Substitutions in a minibinder against a Leptospira DUF4180 protein

The target is a DUF4180 domain-containing protein from Leptospira, possibly a single domain of it.

Target sequence: MKEIKTESGTLAFFNEDDILLEDPNSFLEIVFSTSSETIVFSKSNFHEKFYELKSGFAGEILQKITNYKLRMIILGDFSGYESKSFKDFVYESNQNGKVIFISDLEAGLKLLK

Starting binder sequence: SNLATEMMKSVAENIDAGNLEAARKTLHRLFKMVVRQLKTATGEEKARLDALQMEIMDKARYVLIRLKEQQ

Folding the sequences together gives this model.
Amino acid sequence: MKEIKTESGTLAFFNEDDILLEDPNSFLEIVFSTSSETIVFSKSNFHEKFYELKSGFAGEILQKITNYKLRMIILGDFSGYESKSFKDFVYESNQNGKVIFISDLEAGLKLLK
Amino acid sequence: SNLATEMMKSVAENIDAGNLEAARKTLHRLFKMVVRQLKTATGEEKARLDALQMEIMDKARYVLIRLKEQQ
């Protein structure tokens, strides 16, 4: 994990190989370790079940984001997911501005609310 | 439980005394205890543990901010 200063505040930034998050409490361990309110992950930092909405993993993380007044950006290519429910979820999440799925960090920072 | 209550009291005392690293270590132990208990908790026990987890996380963020101010 690196802390990166930006004009939008300090980010807790993770590279692709830094961590694999397999459950919501592993995410909370990250929140425990930083005072940054914006956390940036790569797509590969989450176990694939995060992207399978029926697992409940994404829903639990989003609840923690709300509870602890955090914001998150997940950097990657999400065009390979063909499920309409997943596409709708990503669209709504990006519109809400607290959890952003996007390929470019600077663009993601502009979507944060 | 009585142990979690005593540990939270110790955290408050350490924060007041400026022993921020000790407070952070105790909060981390509390966090791991609650995570373990949540694996089997249901009903009112789960609700209590969820609320305790939120309190632990709020205090941990406060302590971390204060530790950064000392640097």

Nothing here has been tested in the laboratory: all structures and all effects on binding are model predictions.

The first mutant, F31W, enlarges a helix 2 residue of the binder that lies against target L28, E29 and F32. Predicted binding is about the same, and the starting design remains the running best. Tryptophan keeps those partners and reaches target N25, but contacts made by binder L27, L64 and K68 are lost, which may cancel any gain.

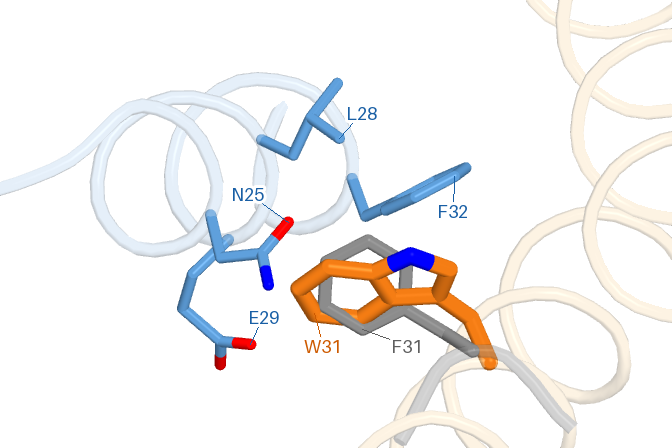
F31W with target N25, L28, E29 and F32; in the close-ups the old side chain is gray, the new one orange and the target's residues blue. Here and below, any dashes link polar atoms that lie close in one sampled model; a bond that most other predictions lack is treated as absent in the text.

I56F replaces a helix 3 isoleucine that only grazes target F32. It scores level with the starting design and is not kept. The new ring finds no stable partner, and the binder shifts, gaining contacts along helix 2 while losing some along helix 3, apparently an even trade.

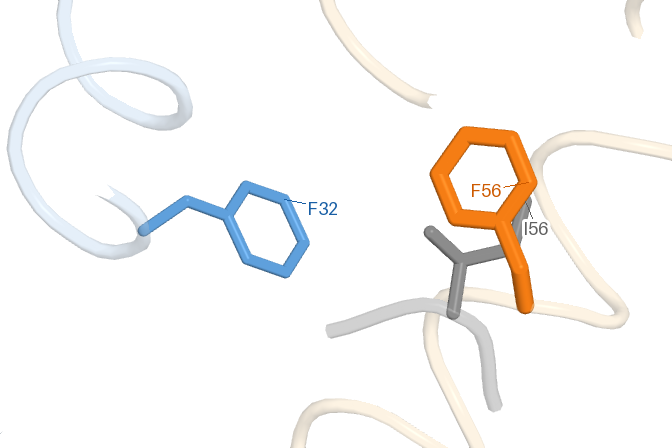
I56F beside target F32.

R61K changes a helix 3 arginine that rests on S35, in a target loop. The substitution is predicted to boost binding, and this mutant becomes the running best. Lysine lies against target E37 and forms a salt bridge with it. Both side chains are positive, so the gain probably comes from better placement of the charge in this pose.

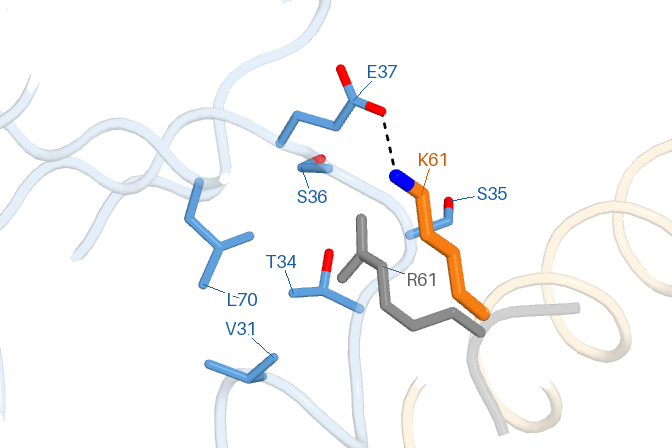
R61K with target V31, T34, S35, S36, E37 and L70.

A60G removes the helix 3 methyl group that sits against target F32. The predicted effect is neutral, and alanine is retained. Glycine only brushes F32, binder F31 loses that ring, and binder Q53 loses hydrogen bonds to target K64 and Y68. These losses do not explain the unchanged outcome.

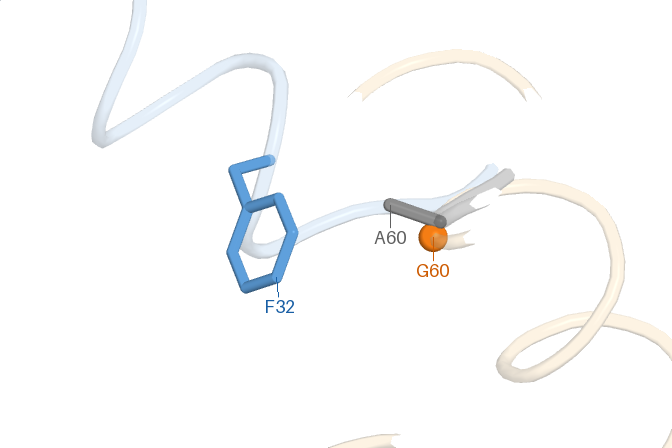
A60G beside target F32.

In L64T, the binder gives up a helix 3 leucine that contacts target S33 and T34. This mutant scores below the running best. Threonine touches target S35 instead, and binder K61 no longer lies against target E37. A shorter, polar side chain that is less suited to helices probably fills this space less well.

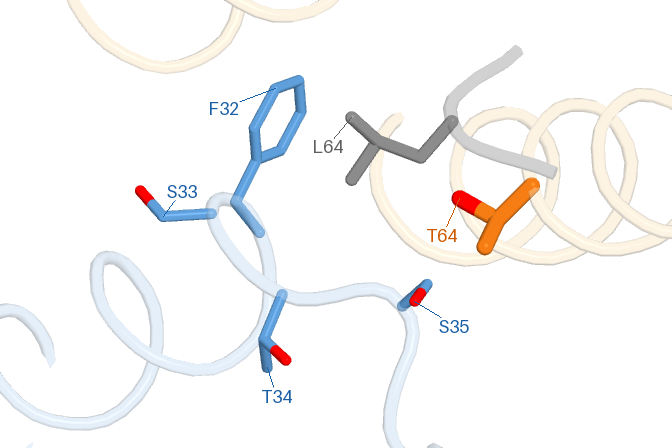
L64T with target F32, S33, T34 and S35.

K61Y puts an aromatic ring in place of the binder lysine paired with target E37. By the model, the mutant is less likely to bind, so lysine stays. Tyrosine settles against target Y68 and K69, while binder Q53 exchanges its hydrogen bonds to target K64 and Y68 for a bond to N25. The new packing seems not to repay the lost salt bridge and the rearrangement.

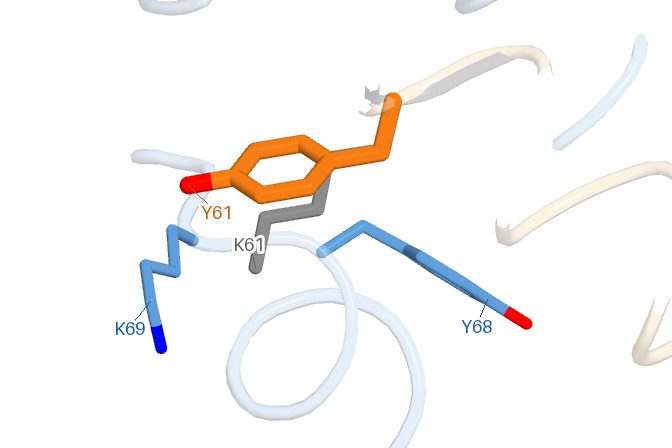
K61Y with target Y68 and K69, the old binder overlaid on the new pose.

V11I lengthens a helix 1 residue of the binder that has no lasting contact with the target. The predicted effect is negative, and it is dropped. Isoleucine does not engage the target either, yet binder K61 loses its salt bridge and binder Q53 its bond to target Y68. The cause is presumably indirect, perhaps altered packing among the binder's helices.

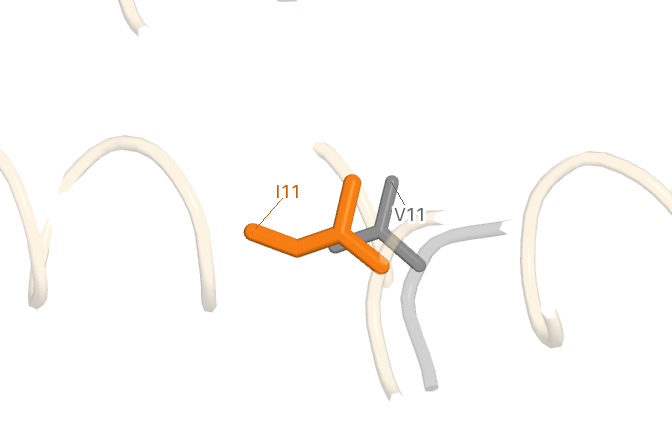
V11I, with no target residue close enough to be drawn.

M57E introduces a charge in helix 3, where methionine lies against target V31, F32 and Y68. The mutant scores far above the running best and replaces it, now as M57E/R61K. Glutamate contacts target L28, forms a salt bridge with target K64 and makes a backbone hydrogen bond with target Y68. The pose shifts: binder E21 and R24 gain hydrogen bonds to target S35 and the S33 backbone, while binder Q53 releases target K64 and Y68. The charge pair and the reseating of helix 2 probably both contribute, although methionine's neighbors made the site look hydrophobic.

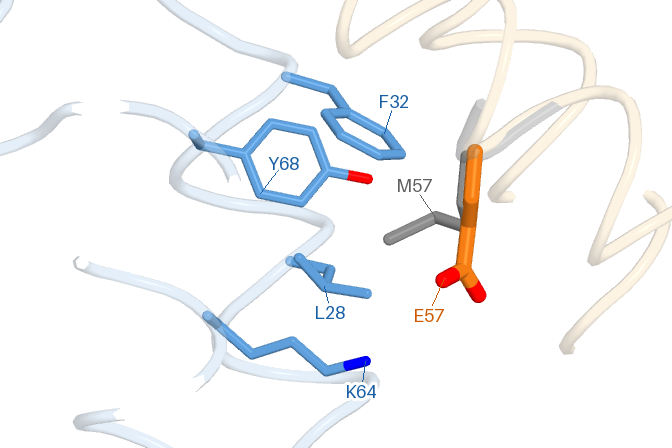
M57E with target L28, F32, K64 and Y68, the old binder overlaid on the new pose.

A60G is tried again in this background, where the binder's alanine still contacts target F32. It is predicted to be harmless but no help, and is not kept. Glycine skims target F32 and Y68, while binder I56 picks up F32, possibly compensating for the missing methyl group.

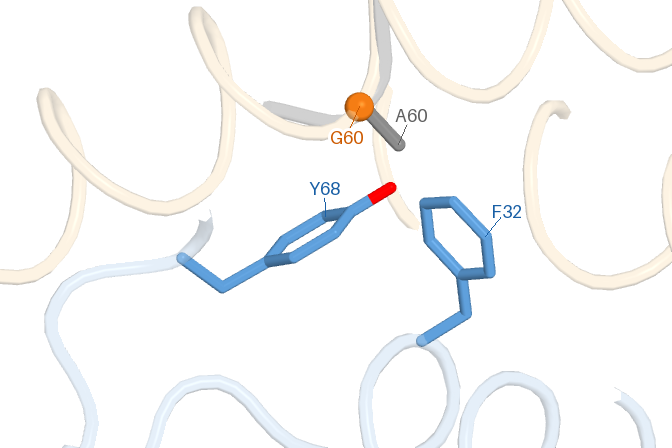
A60G with target F32 and Y68.

K61Q removes the charge from the binder's lysine, which in the shifted pose rests on target Y68. Predicted binding hardly moves, and lysine is retained. Glutamine contacts target N67 and Y68 and hydrogen-bonds to the N67 backbone. With the E37 salt bridge already gone, the charge appears dispensable.

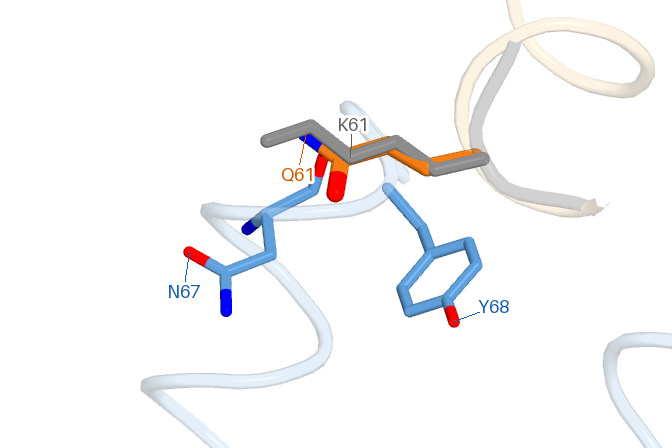
K61Q with target N67 and Y68.

E21Q converts a helix 2 glutamate, hydrogen-bonded to target S35, into its amide. It scores alongside the running best, which stands. Glutamine preserves the bond, suggesting that the serine needs a polar partner but not a negative one.

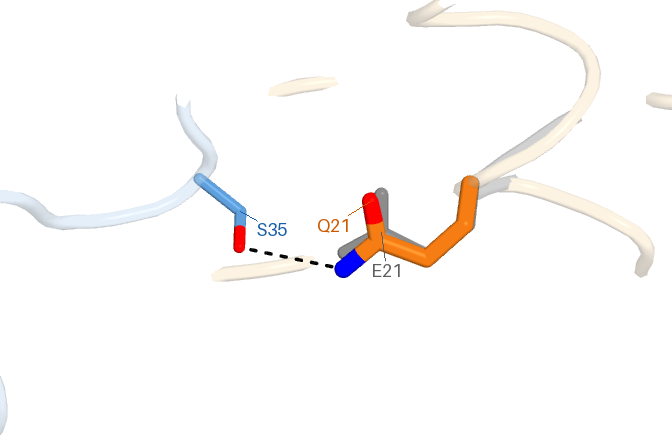
E21Q beside target S35.

Q71R alters the binder's C-terminal residue, which has only a glancing contact with target S35. The mutant is about as likely to bind, by the model, and is set aside. Arginine hydrogen-bonds to S35, but a bond from an exposed and probably mobile chain end may be worth little.

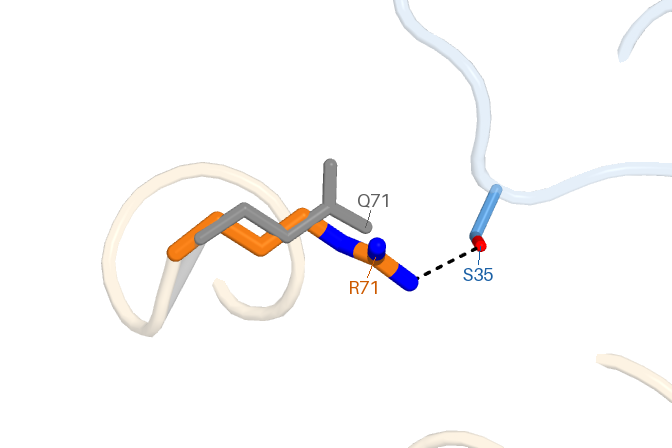
Q71R beside target S35.

E21K reverses the charge of the binder glutamate bonded to target S35. The predicted effect is strongly negative, and glutamate stays. Lysine makes no stable target contact, and binder R24 loses its hold on target S33, T34 and S35. Since neutral glutamine is tolerated, the likely causes are the lost hydrogen bond and a positive charge that disturbs R24, a helical turn away.

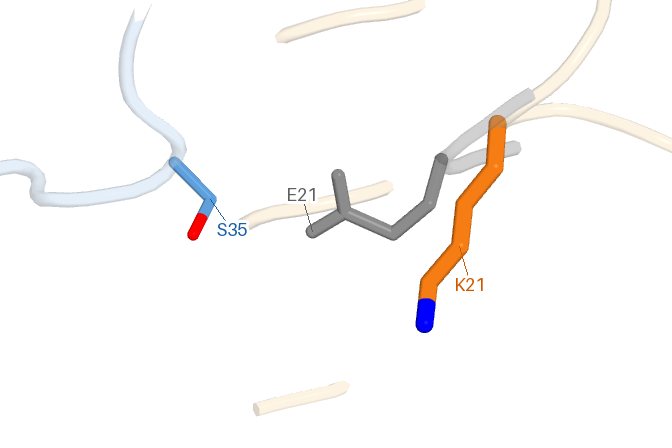
E21K beside target S35.

Q53T shortens a helix 3 residue that hydrogen-bonds to target N25. The model sees no real difference, and the substitution is not carried forward. Threonine loses touch with the target, while binder E57 bonds to target Y68 in a different way. The bond to N25 thus seems expendable.

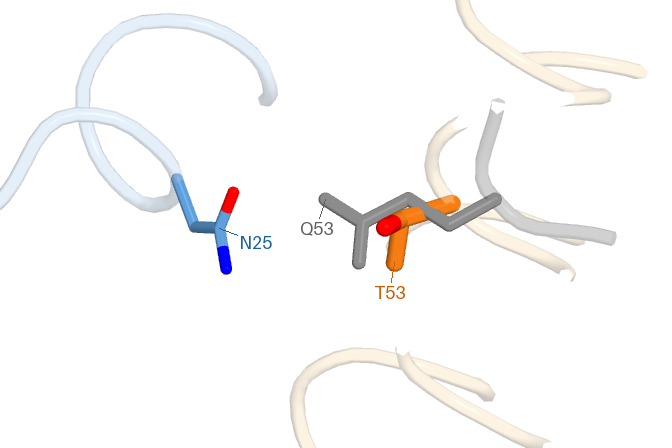
Q53T beside target N25.

I65V trims a helix 3 isoleucine that lies against target K69. Its predicted effect is negligible, leaving the running best unchanged. Valine maintains the contact, so the extra carbon probably adds little.

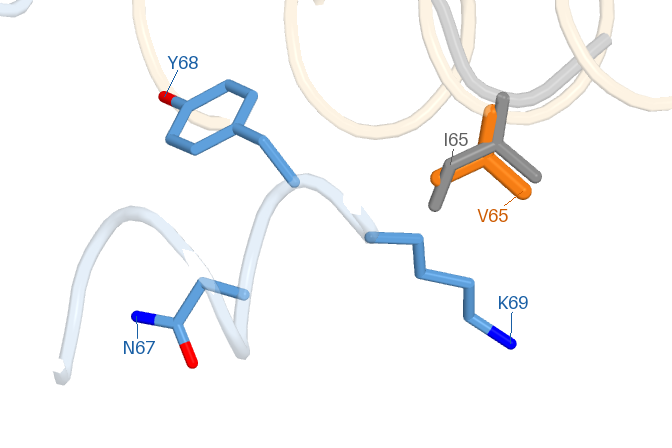
I65V with target N67, Y68 and K69.

E57T replaces the binder glutamate that engages target L28, K64 and Y68. It is predicted to diminish binding sharply and is rejected. Threonine only brushes target F32 and Y68, the salt bridge disappears, and binder K68 loses its hydrogen bond to the target Y68 backbone. As both methionine and threonine score far below glutamate, the position seems to need a negative charge that can reach target K64.

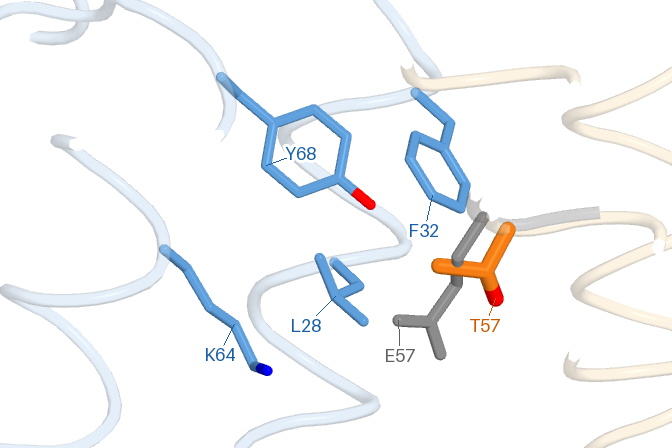
E57T with target L28, F32, K64 and Y68.

The best design overall is M57E/R61K, which scores far above the starting design and has a confidently predicted interface.

Final binder sequence: SNLATEMMKSVAENIDAGNLEAARKTLHRLFKMVVRQLKTATGEEKARLDALQMEIEDKAKYVLIRLKEQQ

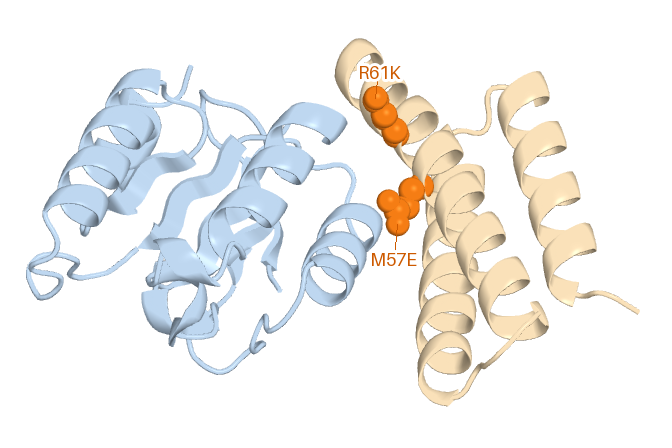
The final complex, with the target pale blue, the binder pale orange and the side chains that differ from the start as orange spheres.

The predictions favor a binder whose second and third helices surround target F32 and add polar anchors on either side. The clearest preference is for glutamate at binder position 57, facing target K64. Next is a hydrogen-bonding glutamate or glutamine at 21, facing target S35, with R24 bonded to the target backbone at F32 and S33. Binder H28, F31, A60 and L64 supply the packing around F32; tryptophan at 31 and glycine at 60 are tolerated without benefit. At 61, lysine is favored over arginine and tyrosine in the earlier pose, and glutamine serves equally well in the final one. The substitutions tried at 53, 56, 65 and 71 matter little. The predictions argue most strongly against lysine at 21 and methionine or threonine at 57, and, in the earlier pose, against threonine at 64 and isoleucine at 11, even though position 11 lies away from the target.